A binder to the molecular chaperone Tir, from unclassified Verrucomicrobiota, faced a site of mixed chemistry: a glutamine-rich helix, a short loop and a strand bearing aliphatic side chains. Covering such a surface means burying nonpolar groups while replacing the hydrogen bonds that polar groups would otherwise make with water.

The target sequence was: MITDAVQQFCQQYGLSGVSMEEGASLNLIIDSIGTLQLDHKAPHFLIGLSKKVENPYLLNARKILARAHFKEPRIKPLHAQLHDDILGFYFIFEEQEIDPSVLSNALDSLTELMSQVFESL

The starting nanobody (VHH) was: QVQLQESGGGSVQAGGSLKLSCAASGRTSGISVMGWFRQAPGQDREFVATITWGGIKIYADSVKGRFTISRDNAKNTGYLQMNSLKPEDTAVYYCAAFVKQADPNALYDVYWGQGTQVTVSS

Structure prediction before any mutation:
């Protein structure tokens, strides 16, 4: 169940009673890492990480997109987005794919990518 | 098996500051997350801030930039520094501790303090 998986995932960060019914969204500000977004829009589930870039002119969009590429076959396509000064990366999963380990691995991947981008600035 | 005691609540004027403390006792070695939640009259209890054992801090959008969470793992004590307080911050603030169970698929045990009142006058 998506709600059960999200509850287990969120408790590692000290959040309880989280409901992720269809149409629900959750934004968590993780200090030093960025803003975690969870969005349930059936039949899909989004998990993303966004962070403000102080000087977006220093971003190399081609290089960022190349780093977003993941190995086949079990790696979900990663999406990248820059809107104004907010850089975001996200995965879109099918609902049935979601469990706590999927969410944790996704956040680890998003965090690693975001860190690599900011270290290269 | 974890007992939590909050302190540091009180009344202040808008724009003022308070620092809450939460002392944990009992079987504290398993506490992986400490945090603060609040409840205003007629409202549901809402998330304010949490901090993991490793120092990862998570904030509600409404308090980011004004509140700072910290913990001293050696003293088993969590802290919430609340700055630039607004009347909307008026609530009973509850400390929480999250203890991971041996079964990795089980939900964490959550322990609550009895709460401390924070009142912010305009």
């Amino acid at each position: 169940m998506i709600t059960d998986a999200v509850q287990q995932f969120c408790q590692q960060y000290g959040l309880s009673g989280v409901s992720m019914e269809e149409g629900a969204s959750l934004n968590l500000i993780i200090d030093s890492i960025g803003t975690l977004q969870l969005d349930h829009k059936a039949p899909h589930f989004l998990i993303g990480l966004s962070k403000k870039v102080e000087n977006p002119y220093l971003l190399n969009a081609r290089k960022i997109l190349a780093r977003a590429h993941f190995k086949e076959p079990r790696i979900k396509p990663l999406h990248a987005q820059l809107h104004d000064d907010i850089l975001g990366f996200y995965f879109i999963f099918e609902e049935q794919e979601i469990d706590p380990s999927v969410l944790s691995n996704a956040l680890d991947s998003l965090t690693e990518l975001m860190s690599q981008v900011f270290e290269s600035l | 098996q974890v007992q939590l005691q909050e302190s540091g609540g009180g009344s202040v004027q808008a724009g003022g500051s308070l620092k809450l403390s939460c002392a944990a006792s009992g079987r504290t070695s398993g506490i992986s997350v400490m945090g603060w939640f609040r409840q205003a009259p007629g409202q549901d209890r809402e998330f304010v801030a949490t901090i993991t054992w490793g120092g990862i801090k998570i904030y509600a959008d409404s308090v980011k930039g004004r509140f700072t969470i910290s913990r001293d793992n050696a003293k088993n004590t969590g802290y919430l520094q609340m700055n630039s307080l607004k009347p909307e911050d008026t609530a009973v603030y509850y400390c929480a501790a999250f203890v991971k169970q041996a079964d990795p698929n089980a939900l964490y045990d959550v322990y609550w303090g009895q709460g401390t009142q924070v009142t912010v006058s305009s």

All structures and effects were computed from modelled interfaces, and none was measured experimentally. Residues were numbered sequentially along each chain, without an antibody numbering scheme. In each round, a script made changes to the parent, the best binder up to that point.

Round 1 combined T52Y in CDR2 with N105T and Y108N in CDR3. The starting design could not be placed reliably on the target, so the original residues had no assignable partners. Together, the changes were expected to reduce affinity, and they were discarded. The variant's placement was also uncertain, which left no structural explanation.

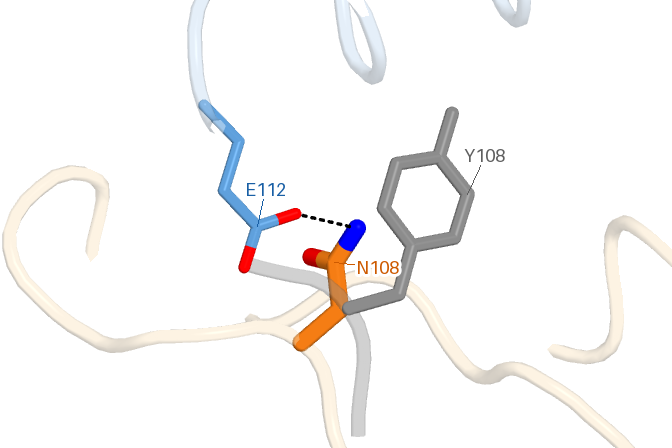
Y108N is shown near target E112, with the parent laid onto the variant's pose, the old side chain gray, the new one orange and the target blue. Dashes in these pictures mark polar contacts in a single prediction; a bond that most other predictions lack is treated as absent in the text.

In round 2, T50G removed the side chain of a CDR2 threonine whose contacts were likewise unknown. Lower affinity was predicted, and T50 stayed. No dependable binding geometry emerged to show whether the lost hydroxyl or the added backbone flexibility mattered.

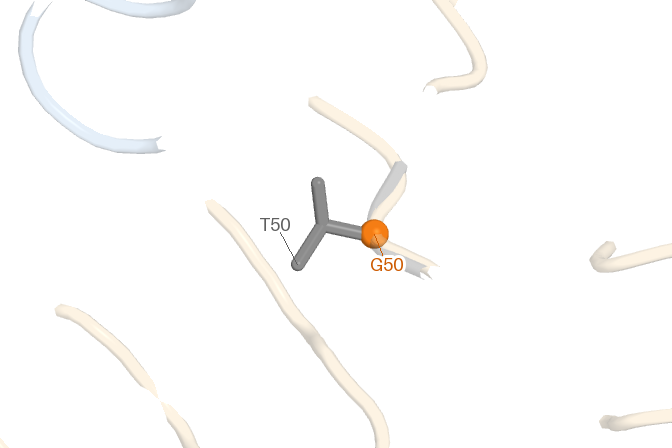
T50G is shown with the parent laid onto the variant's pose and no target residue close enough to draw.

Round 3 brought I58H and Y59N into CDR2 and Y108L into CDR3, again at positions without established partners. This set was expected to reduce affinity and was not kept. It removed two aromatic tyrosines and made CDR2 more polar, but the complex remained unresolved and no single change could be blamed.

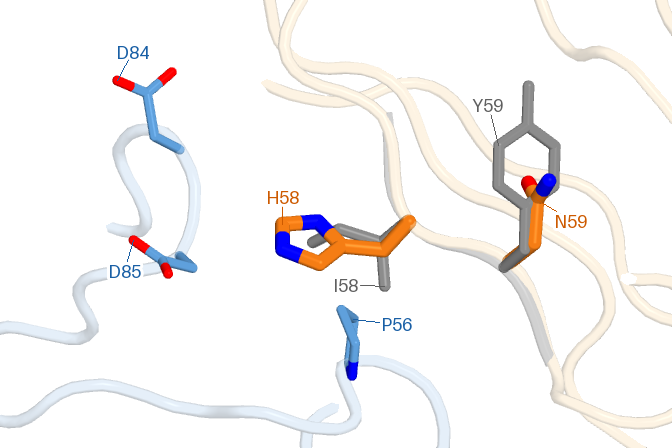
I58H and Y59N are shown near target P56, D84 and D85, with the parent laid onto the variant's pose.

Round 4 tested F98L, exchanging a CDR3 ring with undefined contacts for a branched aliphatic group. A reduction in affinity was expected, so the starting design remained the parent. The model was too uncertain to supply a reason.

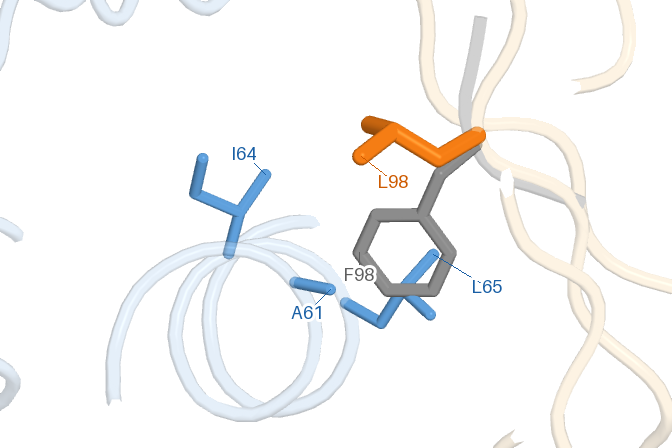
F98L is shown near target A61, I64 and L65, with the parent laid onto the variant's pose.

In round 5, I58F replaced a CDR2 isoleucine, still without known partners, with an aromatic residue. Predicted affinity was essentially unchanged, and the change was not adopted. The larger hydrophobic side chain did not by itself settle the binder's orientation.

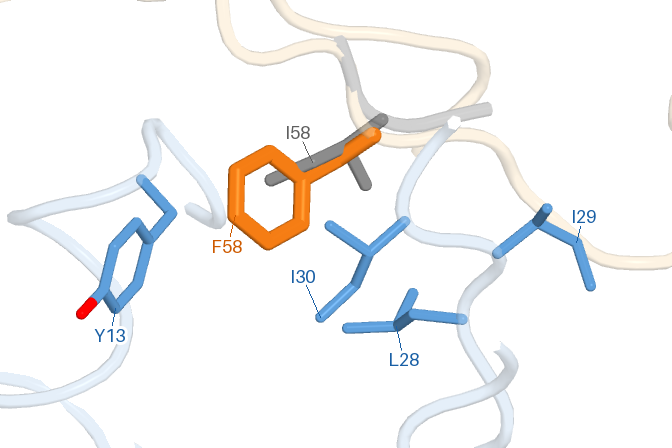
I58F is shown with target Y13, L28, I29 and I30.

Round 6 made I56M at another CDR2 isoleucine with no assignable contacts. The change was expected to enhance affinity, and the variant became the parent. The binder now adopted a well-defined position, with M56 lying against target Y13 in the helix and I30 in the strand. Methionine is longer and more flexible than the β-branched isoleucine, which may have let it fit the nonpolar surface between these two elements.

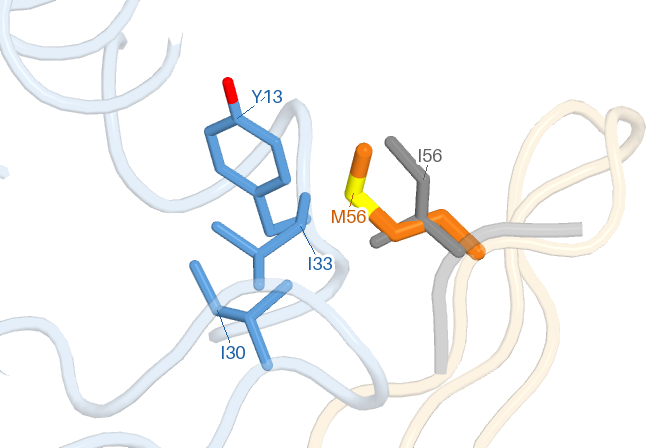
I56M is shown with target Y13, I30 and I33.

Round 7 paired F98Y with A106G, both in CDR3. In the parent, F98 rested on the target loop at G14, L15 and S16, whereas A106 had no persistent partner. Enhanced affinity was predicted, and both changes were carried forward. Y98 stayed against target G14 and S16, hydrogen bonding to the backbone of both and to the S16 side chain, while G106 made no steady contact. Elsewhere, binder V33 met target Y13 and framework F37 met target S16, although binder L107 lost its contact with target Q7. The tyrosine hydroxyl plausibly helped by satisfying exposed polar groups in the loop, but its effect was not separated from that of the more flexible glycine.

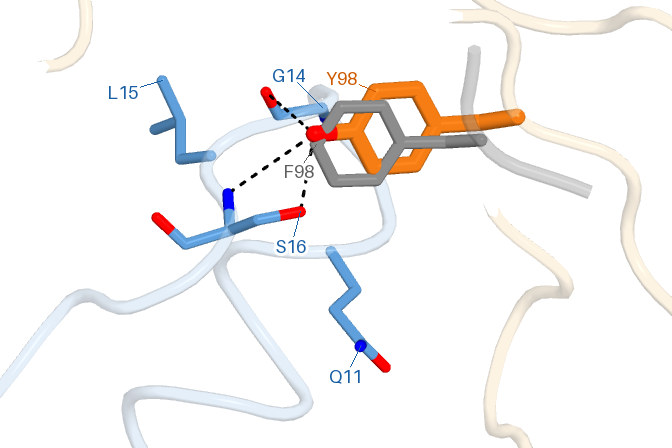
F98Y is shown with target Q11, G14, L15 and S16.

Round 8 applied I58F to the current parent, in which I58 touched target Y13 and L28. In this background the change was expected to enhance affinity, and it was retained. F58 contacted target Y13 and I30, the same pair as binder M56. Further contacts formed between binder Y59 and target D31, binder Y98 and target Q11, and binder L107 and target Q7. The contrast with round 5 suggested that the ring became useful only once the intervening changes had positioned CDR2 over this hydrophobic patch.

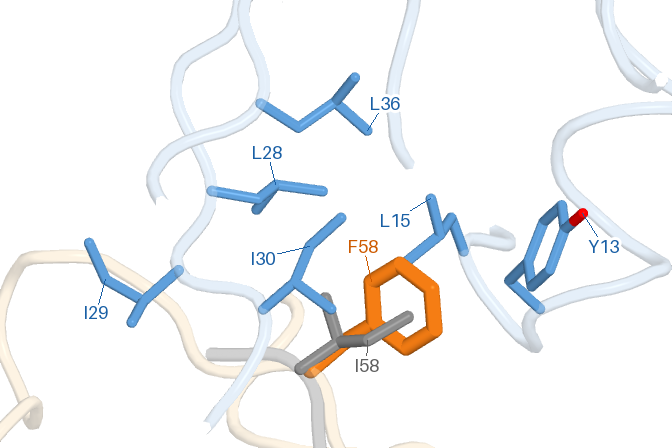
I58F is shown with target Y13, L15, L28, I29, I30 and L36.

In round 9, A102D placed a negative charge at a CDR3 position that had no lasting contact with the target. Little difference in affinity was expected, and the parent was kept. D102 also found no steady partner, consistent with a position outside the interface that could tolerate a carboxylate.

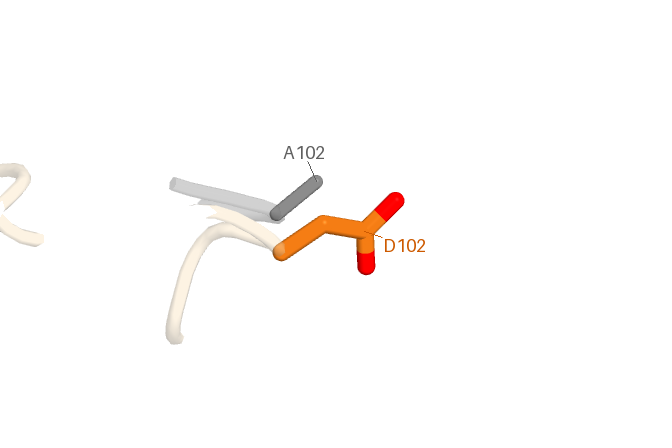
A102D is shown with no target residue close enough to draw.

Round 10 combined V33I in CDR1 with L107N in CDR3. V33 had sat against target Y13 and G14, and L107 had lain along target Q7, Q8 and Q11. The pair was expected to reduce affinity greatly and was rejected. I33 kept the valine's partners and added target Q12, and binder F58 reached target L15, but N107 only grazed target Q11. That glutamine also lost its contact with binder Y98 and its hydrogen bond to the backbone of binder Y108. Leucine can cover the methylene groups of glutamines, so a polar asparagine may have loosened CDR3 from the helix. Crowding by the larger I33 could also have contributed.

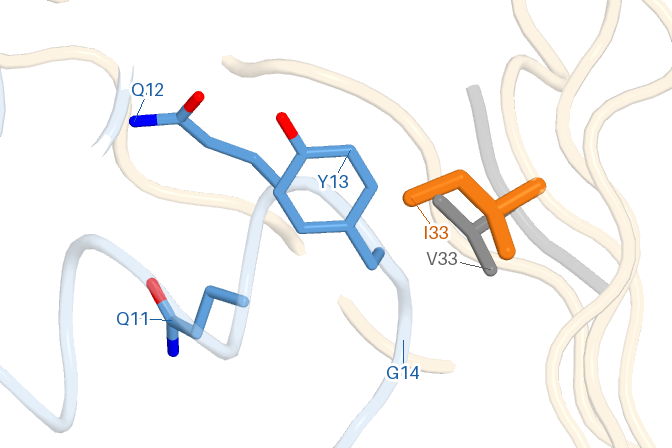
V33I is shown with target Q11, Q12, Y13 and G14.

Round 11 introduced T50S and W53Y in CDR2 together with A102D. T50 had hydrogen bonded to the backbone of target Y13 and touched G14, while W53 and A102 had no stable partners. The combination was predicted to enhance affinity and became the parent. S50 preserved the threonine's interactions, Y53 and D102 made no steady contact, and binder Y108 gained a contact with target Q8. Dropping a methyl group while keeping the hydroxyl might have eased the fit against the loop, but the contacts did not clearly explain the gain. Only A102D had been tested alone, with no appreciable effect.

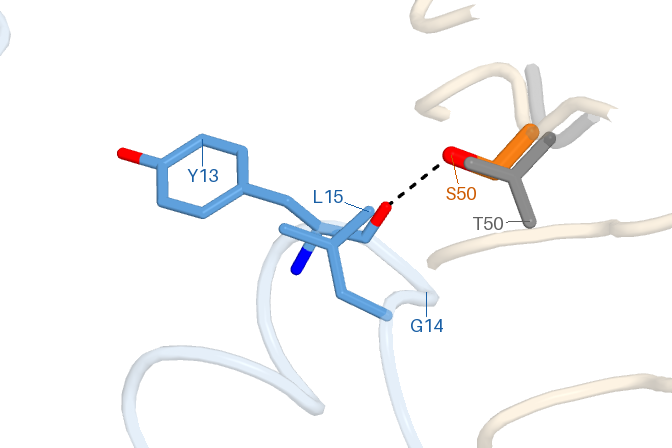
T50S is shown with target Y13, G14 and L15.

In round 12, F58Y was made alongside L107F. The parent's F58 contacted target Y13, L15 and I30, and its L107 covered target Q7, Q8 and Q11. A large reduction in affinity was expected, and neither change was kept. The variant could no longer be placed with confidence. A hydroxyl may have been costly to bury in the hydrophobic patch, or a rigid ring may have fitted poorly against the helix, and this round could not distinguish the two.

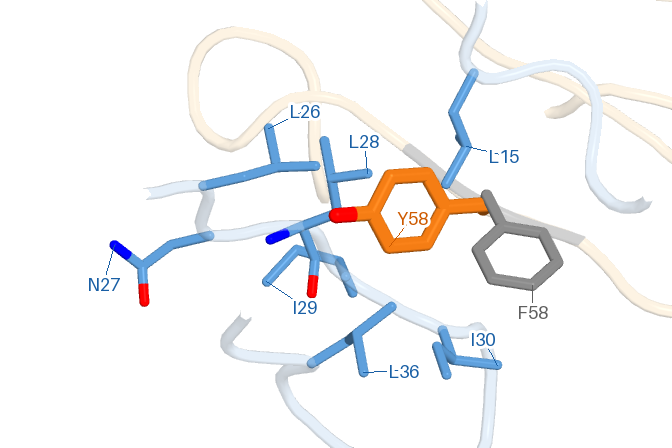
F58Y is shown near target L15, L28, I30 and L36, with the variant laid onto the parent's pose.

Round 13 tested V33F alone, at the CDR1 valine that touched target Y13 and G14. It was expected to reduce affinity sharply, so valine stayed. The model lost its defined binding mode. Because glycine has no side chain, the binder approached the target's main chain here, probably leaving too little room for a phenyl ring.

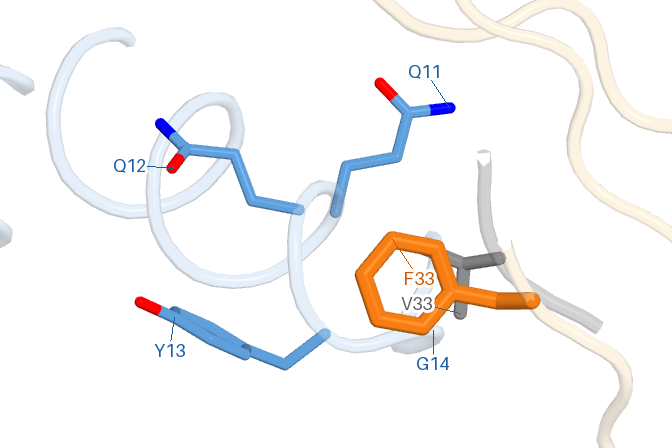
V33F is shown with target Q11, Q12, Y13 and G14.

Round 14 joined S50G and K57L in CDR2. S50 had hydrogen bonded to the backbone of target Y13 and rested on G14, while K57 shared a main-chain hydrogen bond with target D31. Predicted affinity fell steeply, and the parent was retained. No reliable complex remained to inspect. Loss of the hydroxyl at position 50 was a plausible cause, in keeping with round 2. Leucine could in principle have kept the main-chain bond, but removing a positive charge near target D31 may also have mattered.

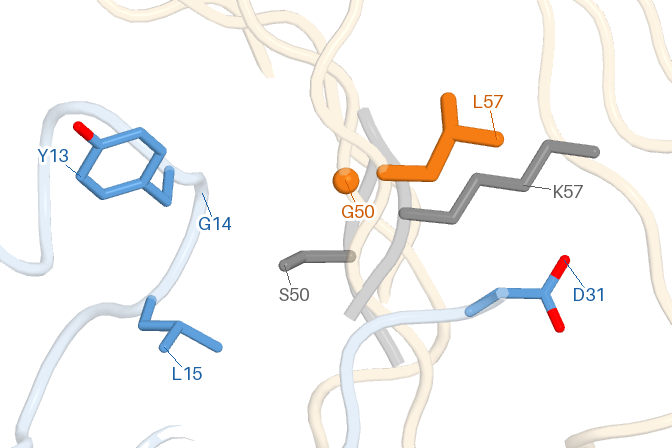
S50G and K57L are shown with target Y13, G14, L15 and D31.

In round 15, V33Y substituted tyrosine for the valine lying against target Y13 and G14. The change was expected to reduce affinity markedly and was discarded. As with phenylalanine, the binder's position became uncertain, suggesting that a hydroxyl could not compensate for aromatic bulk in this space.

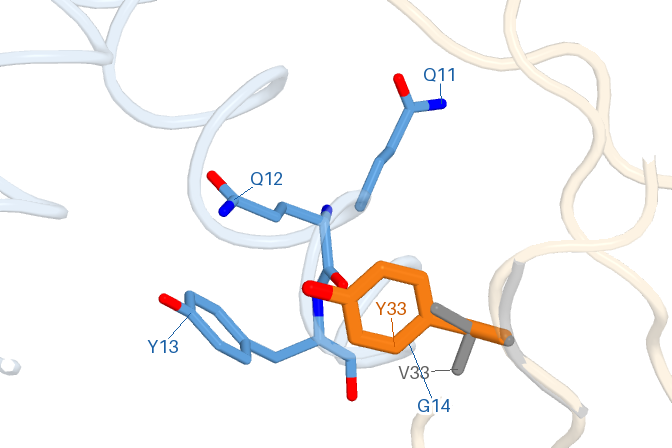
V33Y is shown near target Q11, Q12, Y13 and G14, with the variant laid onto the parent's pose.

The best design overall came from round 11 and carried T50S, W53Y, I56M, I58F, F98Y, A102D and A106G. Its interface was modelled with confidence, and its expected affinity was far higher than that of the starting nanobody.

Its sequence was: QVQLQESGGGSVQAGGSLKLSCAASGRTSGISVMGWFRQAPGQDREFVASITYGGMKFYADSVKGRFTISRDNAKNTGYLQMNSLKPEDTAVYYCAAYVKQDDPNGLYDVYWGQGTQVTVSS

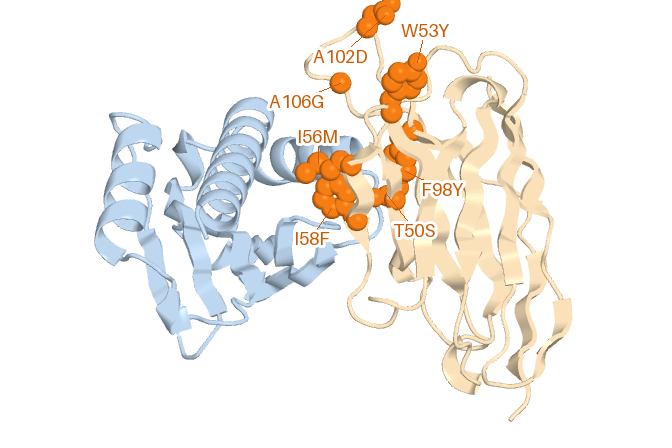
The final complex is shown with the target pale blue, the binder pale orange and the side chains that differ from the start as orange spheres.

Taken together, the predictions favored nonpolar side chains over the target patch formed by Y13, L15, L28 and I30: a flexible methionine at binder position 56 and phenylalanine at 58, supported by framework F47. Beside them, the backbones of binder K57 and Y59 paired with those of target D31 and I29. Along target Y13 to S16, the preferred binder offered a compact valine at 33, a small hydroxyl-bearing residue at 50 and a hydrogen-bonding tyrosine at 98. On the helix, binder L107 and Y108 covered the glutamines, while the backbones of binder P104 and G106 hydrogen bonded to target Q8, and that of binder Y108 to target Q11.

The predictions disfavored aromatic residues at binder position 33, glycine at 50 and, in the starting background, leucine at 98. Polar rings at 58 and replacements of V33 by isoleucine or of K57, Y59, L107 or Y108 also appeared best avoided, although that evidence came only from combined changes.